Student: The target is HscB, a co-chaperone protein from Gammaproteobacteria, and the binder is a small helical protein of 81 residues. Which surface of the target does the binder cover? Here are the two chains I start from.
Target sequence: MIDFDYFALFGVPPVFTQDLATLKARYLELQQTMHPDNFVNALAHERQLAISYAAAVNEAIKILSCPLQRAIYLLKIKGVDTESETDTQMPMAFLAEQMELREQLMDVSDESERITLENKINDAWQACEKGLTQTLDATPTDLPAARLWVRKMQFYARLREEVQLCLC
Starting binder sequence: MSEKLASRMRYMAEILEIGPSEEFARAMYPFLEKAYEKYRDEMDEEDERMLREMMDAAGRGNYEELLEALIEFLKRRARRR

Backbone model:
């Protein structure tokens, strides 16, 4: 696959804060350039480039539309690895909160309790979005703090998935 | 109830793998103690031994020993199904 800059591909600045409506509108425009009618007379290598381009557009909308994936991607292009989990010391208050949320999840017994817990987890997710805005979109960018927010968001992503399924 | 004990041990292991530290291992001690008291009547002698081993490791801040004990406990209960 050809290596694309996804922000450039969508004509948006390489920052964390993005408008989802703008991304979707840009995606629809890019899909029109990939319409089969545009490649009726294309040479073989031109069709291969178009296939690579279409794959990049589809991957880019997936990555840029999700705040967590967008942050991971932005950190990656800035040279920051988010996969080395053992290098990040998580704050004690955060780990204690994770233990408490997991205890509450285990004790959920009805839909009302599930929704209450889900809202609490969603509020924490939104706090991570604010933290990423304040660190990734700052001048100068605070990359160590942004990396920590990504790690926290990964924990909340797991909790969000589990709270959706805990009564099933 | 034994599924809830196993689930507690599982999430403790997961969090410890991602955030391993002496300080956090010590912070797990009160959670292990509560689990022991809450599920004591569901434990055989080996369960109690393993849980005391976990609590001892947590009290010493030895997160590697704590994680090993958590994983061994989970493996043993899976074999009993």
């Amino acid at each position: 696959m050809i290596d694309f800059d996804y922000f450039a591909l969508f004509g948006v600045p390489p920052v964390f804060t993005q408008d989802l409506a703008t991304l979707k509108a840009r995606y629809l425009e890019l899909q029109q350039t990939m319409h089969p009618d545009n490649f009726v007379n294309a040479l073989a290598h031109e069709r291969q480039l178009a296939i690579s381009y279409a794959a990049a557009v589809n991957e880019a909308i997936k990555i840029l539309s999700c705040p967590l994936q967008r942050a991971i991607y932005l950190l990656k292009i800035k040279g920051v690895d988010t996969e080395s989990e053992t290098d990040t010391q998580m704050p004690m208050a955060f780990l204690a909160e994770q233990m408490e949320l997991r205890e509450q999840l285990m004790d959920v017994s009805d839909e009302s309790e599930r929704i209450t817990l889900e809202n609490k987890i969603n509020d924490a997710w939104q706090a991570c979005e604010k933290g990423l805005t304040q660190t990734l979109d700052a001048t100068p960018t605070d990359l160590p703090a942004a990396r920590l927010w990504v790690r926290k968001m990964q924990f909340y992503a797991r909790l969000r998935e589990e709270v959706q399924l805990c009564l099933c | 109830m034994s599924e809830k004990l196993a689930s507690r041990m599982r999430y403790m292991a997961e969090i410890l793998e991602i955030g391993p530290s002496e300080e956090f291992a010590r912070a797990m001690y009160p959670f292990l103690e509560k689990a022991y008291e809450k599920y004591r009547d569901e434990m055989d002698e080996e369960d109690e031994r393993m849980l005391r081993e976990m609590m001892d490791a947590a009290g010493r801040g030895n997160y590697e020993e704590l994680l090993e004990a958590l994983i061994e406990f989970l493996k043993r209960r899976a074999r009993r199904r």

Tutor: It covers a patch built mostly from two target helices. One supplies Met92, Leu95, Ala96, Met99, Glu100, Arg102, Glu103, Met106 and Asp107; the other supplies Phe155, Arg158, Glu162 and Cys166. Loop residues Gln89, Met90 and Val108 sit at the edges. So the patch has a greasy centre rich in methionine, with acidic and basic groups around it. The binder lays its helices 1 and 2 on it: Tyr11, Met12, Ile15 and Ile18 from helix 1, and Phe24, Met28 and Phe31 from helix 2, pack there, while Arg8 forms salt bridges with the target's Glu103 and Asp107. Both the structures and the binding effects we discuss are computed estimates, and no experiment has tested them.

Student: First candidate, with two substitutions: Ile18 to Thr at the end of helix 1 and Glu23 to Asn in helix 2. True or false: together they make the binder a weaker binder of the target.

Tutor: True, it is predicted to become much weaker. In the starting design, Ile18 packs on the target's Phe155 and Glu23 on its Met92. With the changes, the model gives no trustworthy placement for either new side chain. Thr is more polar than Ile, which may suit greasy Phe155 less well, but the pair can't be separated. The starting design stays the working design.

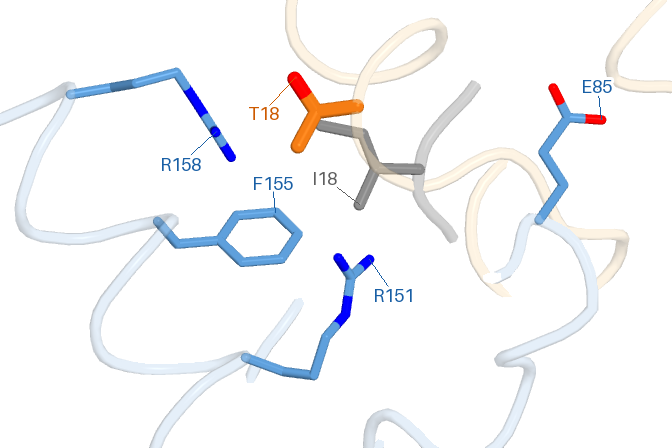
Ile18 to Thr, with the old side chain in gray, the new one in orange and the target's Glu85, Arg151, Phe155 and Arg158 in blue. The close-ups each come from a single predicted structure, whose polar contacts are dashed; the text goes by what most predictions agree on, which may be fewer bonds.

Student: Good or bad for binding: Ile18 to Ala, on its own?

Tutor: Good, and by a large margin in the predictions. Ala18 still packs on the target's Phe155, and the binder's backbone at this position now hydrogen-bonds with the backbone of Met90. Perhaps the small side chain lets the helix end settle better here; that is an inference. Ala18 is carried forward into the working design.

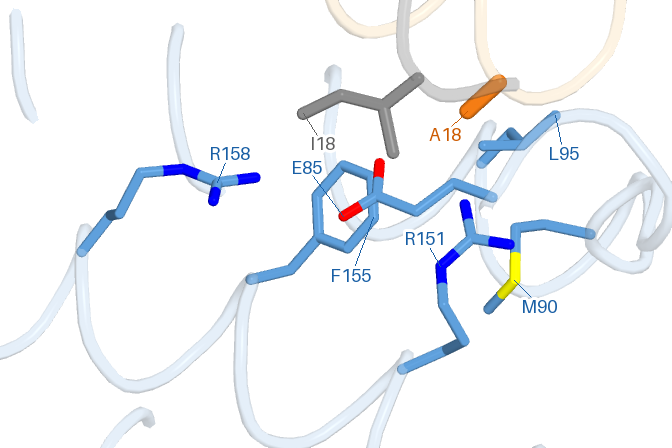
Ile18 to Ala, shown with the target's Glu85, Met90, Leu95, Arg151, Phe155 and Arg158.

Student: If I try Met12 to Phe in helix 1 together with Phe31 to His in helix 2, what outcome for binding should I anticipate?

Tutor: A steep decline, according to the predictions. Met12 packs on the target's Met99, whereas Phe12 finds no lasting contact. His31 keeps its packing on Met99 and Glu103 and adds a hydrogen bond to Glu103, but loses Glu100. Ser7 also loses Met106. The lost greasy contact at position 12 may contribute, though this candidate can't say which substitution does the harm. The working design is unchanged.

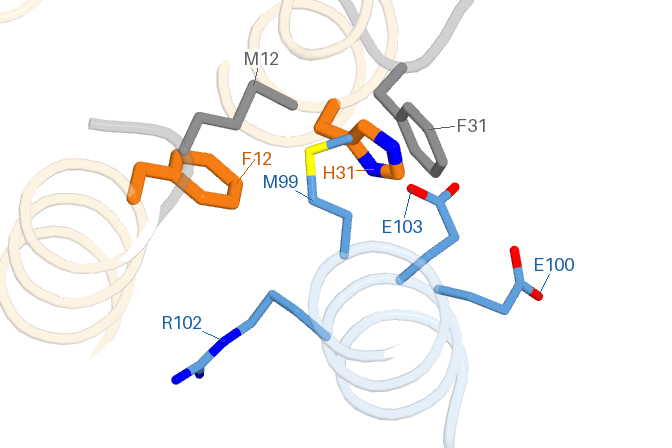
Met12 to Phe and Phe31 to His, shown with the target's Met99, Glu100, Arg102 and Glu103.

Student: Then take Met12 to Phe alone. Is its effect on binding increased, decreased or unchanged?

Tutor: Decreased, as predicted, though less severely than for the pair. Phe12 packs on the target's Met99 just as Met12 does, so the listed contacts don't explain the loss. Phe is more rigid than Met, but whether that matters here is open. Met12 stays.

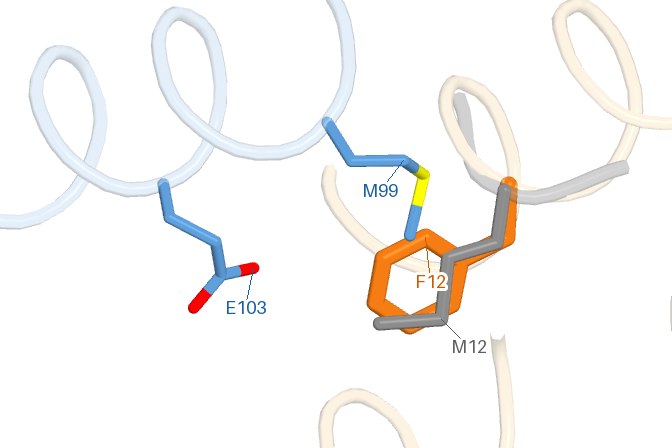
Met12 to Phe, shown with the target's Met99 and Glu103.

Student: Explain what Tyr11 to Arg, in the middle of helix 1, does to the binding of the binder.

Tutor: It is predicted to impair binding badly. Tyr11 packs on the target's Arg102. Arg11 packs on both Arg102 and Arg158 and gains a salt bridge with Glu162, yet it brings a positive charge close to two others. That repulsion is a likely reason for the loss. The whole pose also shifts, and Arg8 gives up its salt bridge with Glu103. Tyr11 remains in the working design.

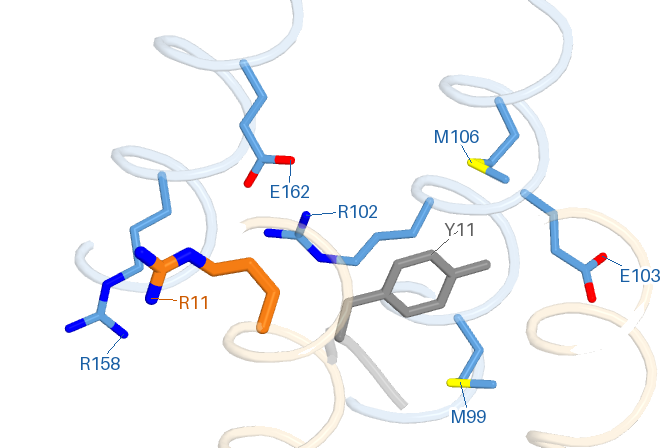
Tyr11 to Arg, shown with the target's Met99, Arg102, Glu103, Met106, Arg158 and Glu162.

Student: Next, three substitutions: Ala18 back to Ile, Phe24 to Ala and Phe31 to Tyr. True or false: they make the binder a weaker binder.

Tutor: False; its predicted binding barely shifts. Ile18 keeps the backbone hydrogen bond with Met90 and packs on the target's Met90, Leu95 and Phe155, more than Ala18 reaches. Ala24 only grazes Met92, Leu95 and Met99, where Phe24 packs firmly. Tyr31 holds Met99 and Glu103 and exchanges packing on Glu100 for a hydrogen bond to it. The bulk gained at 18 may offset the bulk lost at 24. None of the three is carried forward.

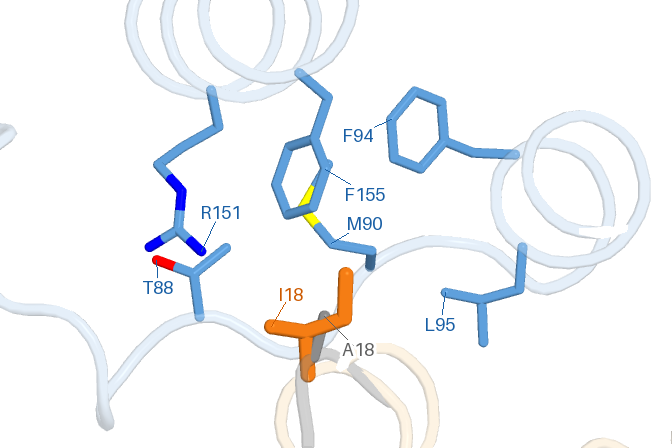
Ala18 to Ile, shown with the target's Thr88, Met90, Phe94, Leu95, Arg151 and Phe155.

Student: Good or bad for binding: Tyr11 to Trp, Met12 to Asp and Met28 to Phe, all at once?

Tutor: Bad, with a large predicted loss. Trp11 spreads over the target's Arg102, Arg158, Leu159 and Glu162, well beyond Tyr11's single contact. Asp12 forms a salt bridge with Arg102 but gives up Met12's packing on Met99, and Phe28 hardly meets Met99 where Met28 packs well. A charged Asp is a poor replacement for a greasy side chain facing Met99, which may be part of the problem. The three effects stay entangled, and the working design stands.

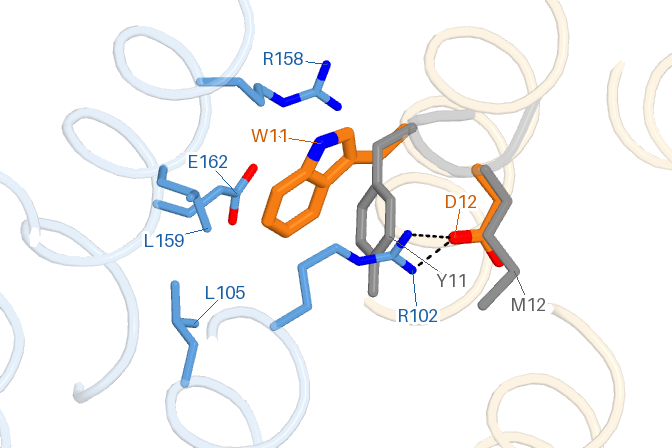
Tyr11 to Trp and Met12 to Asp, with the old binder laid onto the new pose and the target's Arg102, Leu105, Arg158, Leu159 and Glu162 drawn.

Student: If I try Ser7 to Pro and Ile15 to Val, both in helix 1, what should I anticipate?

Tutor: A decline, the predictions say. Ser7 packs on the target's Met106, while Pro7 makes only slight contact. Val15 keeps Leu95 and Met99 but loses the Gln98 contact that Ile15 has. Val is smaller than Ile, so it may fill the site less well, though either substitution could be responsible. Ser7 and Ile15 both stay.

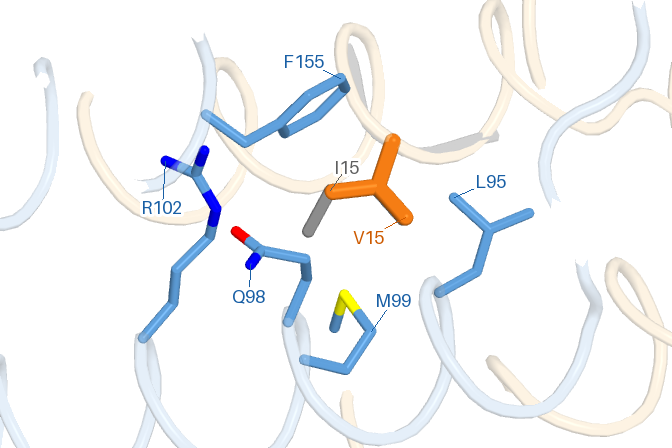
Ile15 to Val, shown with the target's Leu95, Gln98, Met99, Arg102 and Phe155.

Student: Classify the effect of Lys4 to Ala, Ile15 to Ala and Met28 to Phe together: increased, decreased or unchanged?

Tutor: Decreased, and strongly so in the predictions. Ala4 loses most of Lys4's packing on the target's Met106. Ala15 holds only Met99, where Ile15 also packs on Leu95 and Gln98. Phe28 still packs on Met99. The lost bulk at 15 is a plausible contributor, but the candidate doesn't isolate it. Nothing is carried forward.

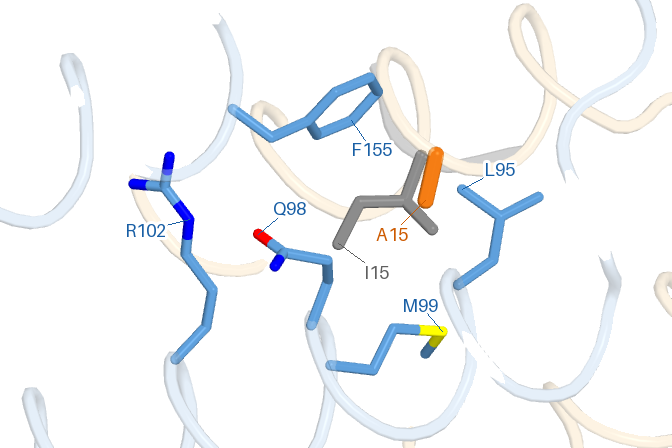
Ile15 to Ala, shown with the target's Leu95, Gln98, Met99, Arg102 and Phe155.

Student: Explain what Arg8 to Phe and Tyr11 to Gly in helix 1, with Arg77 to Ser in helix 4, do to binding.

Tutor: Together they are predicted to enhance it, by a plain margin. Arg8 has salt bridges with the target's Glu103 and Asp107 and packs on Met106. Phe8 drops both salt bridges and packs on Arg102 and Met106. Gly11 hardly meets Arg102, and residue 77 has no lasting target contact before or after. Around them, Ser7 gains a hydrogen bond to Glu162, the Lys4 side chain gains one to the backbone of Val108, and Met12 reaches Arg102. Greasy Phe8 may suit Met106, but the credit can't be divided. All three substitutions join Ala18 in the working design.

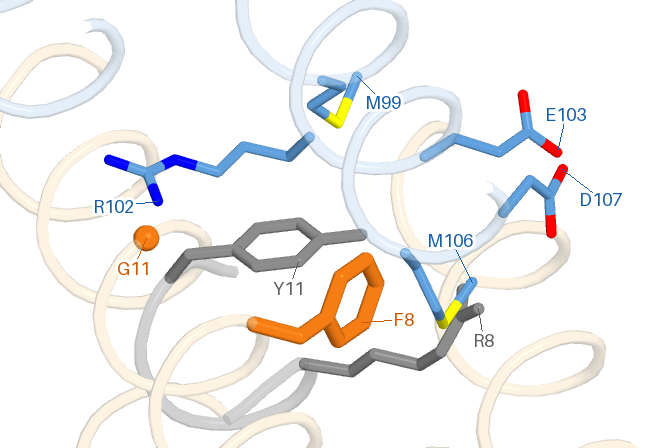
Arg8 to Phe and Tyr11 to Gly, shown with the target's Met99, Arg102, Glu103, Met106 and Asp107.

Student: True or false: Ser7 to Arg plus Gly11 to Asn makes this working design a weaker binder.

Tutor: True, it is predicted to become weaker. Arg7 packs on the target's Glu162 but lacks Ser7's hydrogen bond to it. Asn11 packs on Arg102 and makes its own hydrogen bond to Glu162. Elsewhere, Glu14 loses Arg158 and Phe24 loses Ala96. On paper the new side chains touch more than the old, so the contacts don't account for the decline. Ser7 and Gly11 stay.

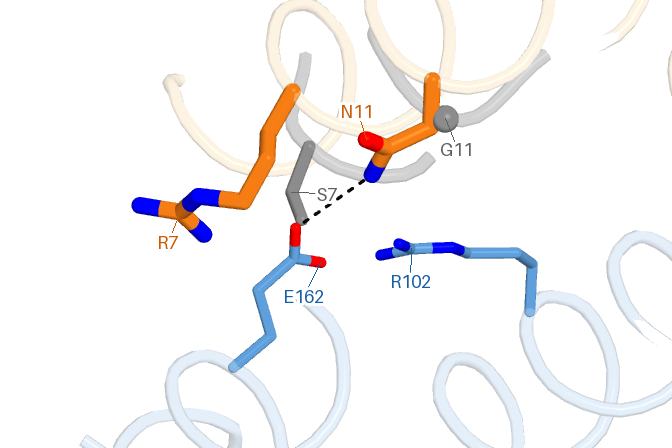
Ser7 to Arg and Gly11 to Asn, shown with the target's Arg102 and Glu162.

Student: Good or bad for binding: Lys4 to Pro, Ser7 to Asn and Phe31 to His?

Tutor: Neither good nor bad, by the predictions. Pro4 has no lasting contact, so Lys4's hydrogen bond to the backbone of the target's Val108 is gone. Asn7 packs on Glu162 instead of hydrogen-bonding it. His31 keeps Met99 and Glu100 and replaces packing on Glu103 with a hydrogen bond. His is aromatic like Phe but more polar, which may help it cope beside both Met99 and the acids. The working design doesn't change.

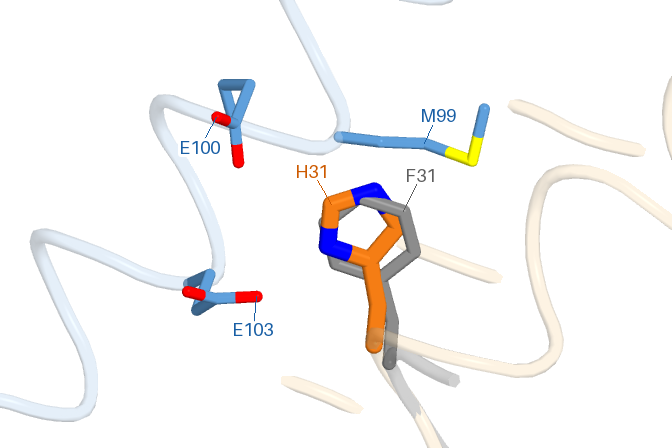
Phe31 to His, shown with the target's Met99, Glu100 and Glu103.

Student: If I try Lys34 to Arg in helix 2, what outcome should I anticipate?

Tutor: Essentially no change, as predicted. Lys34 packs on the target's Glu103 and Met106 and has salt bridges with Glu103 and Asp107. Arg34 keeps the packing and the salt bridge at Glu103 only. Since both side chains carry a positive charge, either probably suits this acidic corner. Lys34 stays.

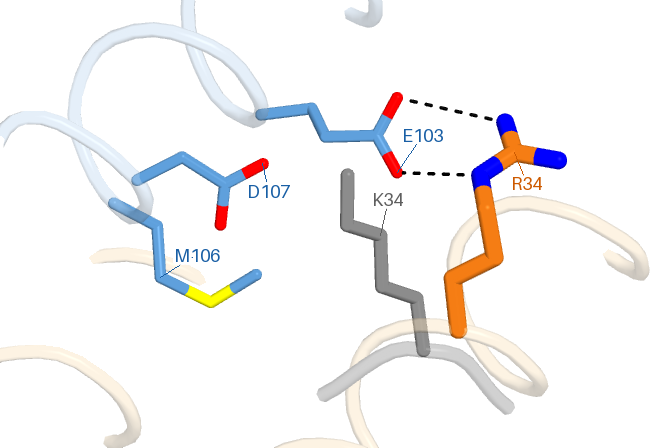
Lys34 to Arg, shown with the target's Glu103, Met106 and Asp107.

Student: Classify Lys4 to Pro, Phe31 to His and Arg52 to Glu, the last in helix 3: increased, decreased or unchanged?

Tutor: Unchanged, in the predictions. Pro4 again loses the hydrogen bond to the backbone of Val108, and His31 again packs on the target's Met99 and Glu100 while hydrogen-bonding Glu103. Residue 52 has no lasting target contact with either side chain, so its reversed charge probably matters little to the interface. None of these is carried forward.

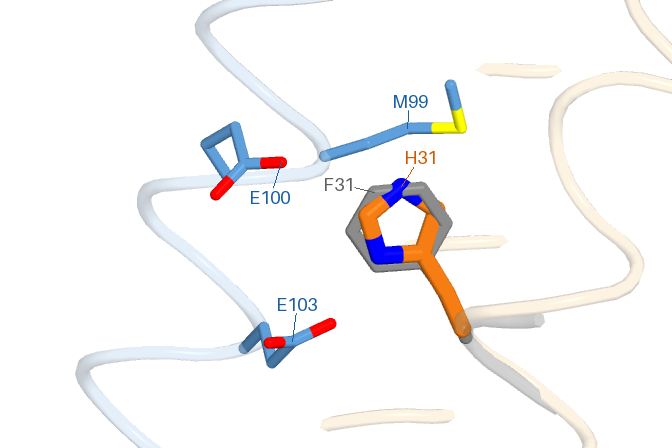
Phe31 to His, shown with the target's Met99, Glu100 and Glu103.

Student: Explain what Met12 to Phe does now that the residues around it have changed.

Tutor: It is predicted to leave binding about where it is, unlike the same substitution before Phe8 and Gly11 were in place. Phe12 keeps the target's Met99 but loses Arg102. Phe8 gains Met99 and Ile15 gains Phe155, while Phe24 loses Ala96 and Met99. These exchanges may roughly cancel out. Met12 stays in the working design.

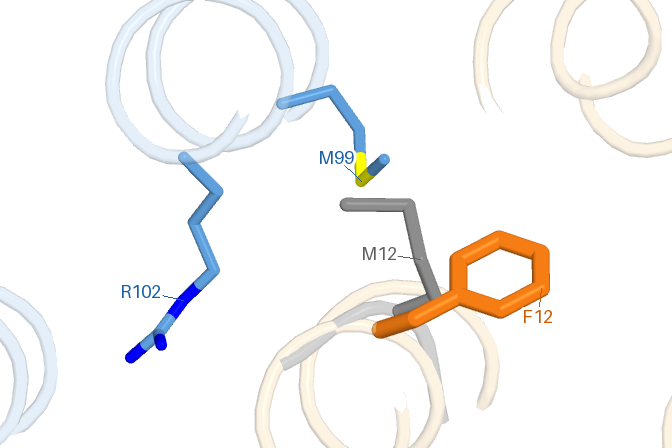
Met12 to Phe in the changed surroundings, shown with the target's Met99 and Arg102.

Student: True or false: Glu23 to Asp, near the start of helix 2, makes the binder weaker.

Tutor: False; its predicted binding barely shifts. Glu23 packs on the target's Met92, and the shorter Asp23 has no lasting contact. Lys38 also loses its salt bridge with Asp107, and Lys4 moves its hydrogen bond from the backbone of Val108 to that of Cys166. The Met92 contact from this side chain therefore seems to count for little. Glu23 stays.

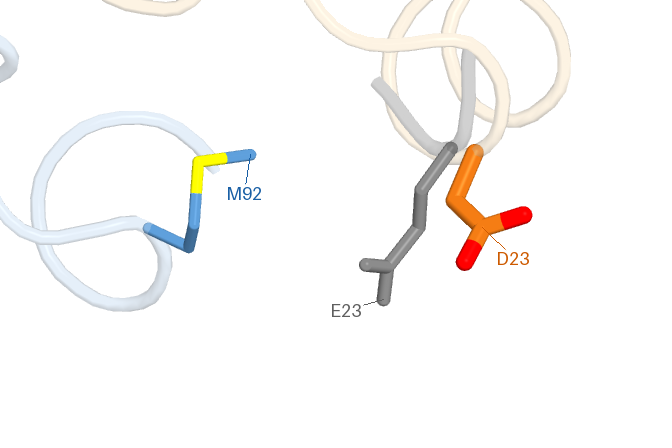
Glu23 to Asp, shown with the target's Met92.

Student: Good or bad for binding: Phe24 to Val with Ala27 to Met, both in helix 2?

Tutor: Good, by a plain predicted margin. Phe24 packs on the target's Met92, Leu95, Ala96 and Met99, while Val24 keeps only Met92. Ala27 scarcely reaches Met99, but Met27 packs on Met92, Ala96 and Met99. The larger greasy side chain at 27 may make up for the smaller one at 24, though the two are never tested apart. Both are carried forward.

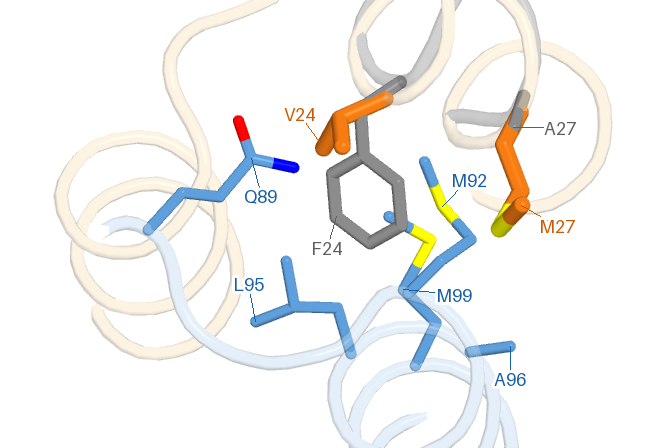
Phe24 to Val and Ala27 to Met, shown with the target's Gln89, Met92, Leu95, Ala96 and Met99.

Student: And if I try Tyr39 to Leu in helix 2, what should I anticipate?

Tutor: Essentially no change, the predictions say. Tyr39 packs on the target's Met106, and so does Leu39. Both offer greasy surface, which may be all that Met106 needs here. Tyr39 stays.

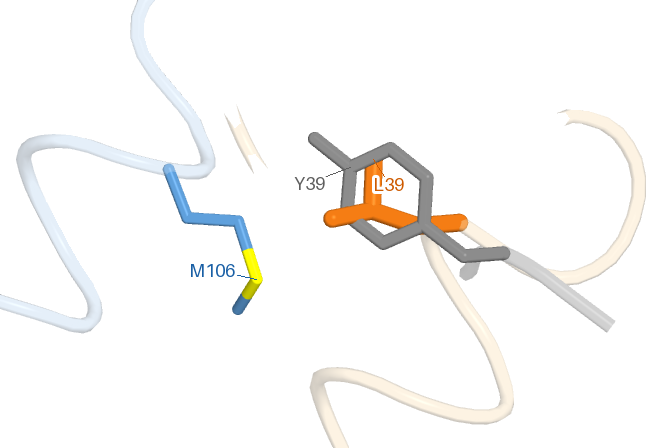
Tyr39 to Leu, shown with the target's Met106.

Student: Which design is the overall best, then?

Tutor: The working design with Phe8, Gly11, Ala18, Val24, Met27 and Ser77. It is predicted to bind far better than the starting design.
Final binder sequence: MSEKLASFMRGMAEILEAGPSEEVARMMYPFLEKAYEKYRDEMDEEDERMLREMMDAAGRGNYEELLEALIEFLKRSARRR

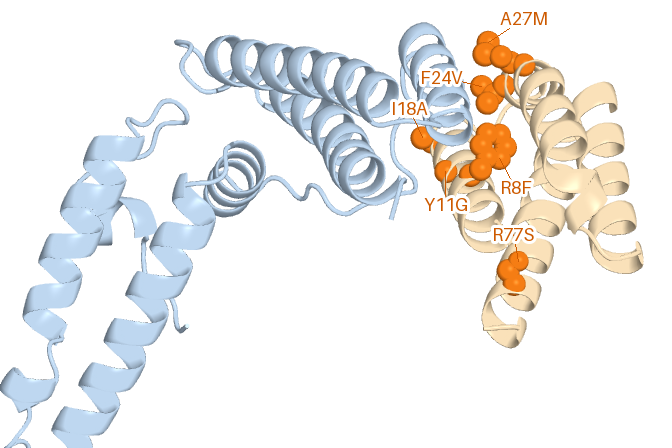
The whole final complex, with the target in pale blue, the binder in pale orange and the side chains that differ from the start as orange spheres.

Student: So what does this target want from a binder?

Tutor: The predictions favor greasy side chains over the target's methionine-rich centre. Met12, Ile15, Met27, Met28 and Phe31 all pack on Met99. At 15, keep the bulk: Val and Ala both appear in weaker candidates, though never alone. At 12, Met is the safe choice, since Phe ranges from harmful to neutral with its surroundings, and Asp appears only in a much weaker combination. Position 31 accepts His or Tyr in some neutral combinations. Phe8 and either Tyr or Leu at 39 suit Met106.

At 18, Ala beats Ile in the direct comparison, although Ile returns without loss in one combination. At 11, avoid Arg, which sits close to the target's Arg102 and Arg158; Gly belongs to a better combination, but its own share is unknown.

Around the rim, match charges. A positive side chain at 34 suits Glu103, and Lys38 can pair with Asp107, while Glu14 pairs with Arg158. Ser7 can hydrogen-bond Glu162; Pro and Arg there appear only in weaker combinations, while Asn appears in a neutral one. More contacts alone don't guarantee a better prediction: Arg11 gains several and still fares far worse.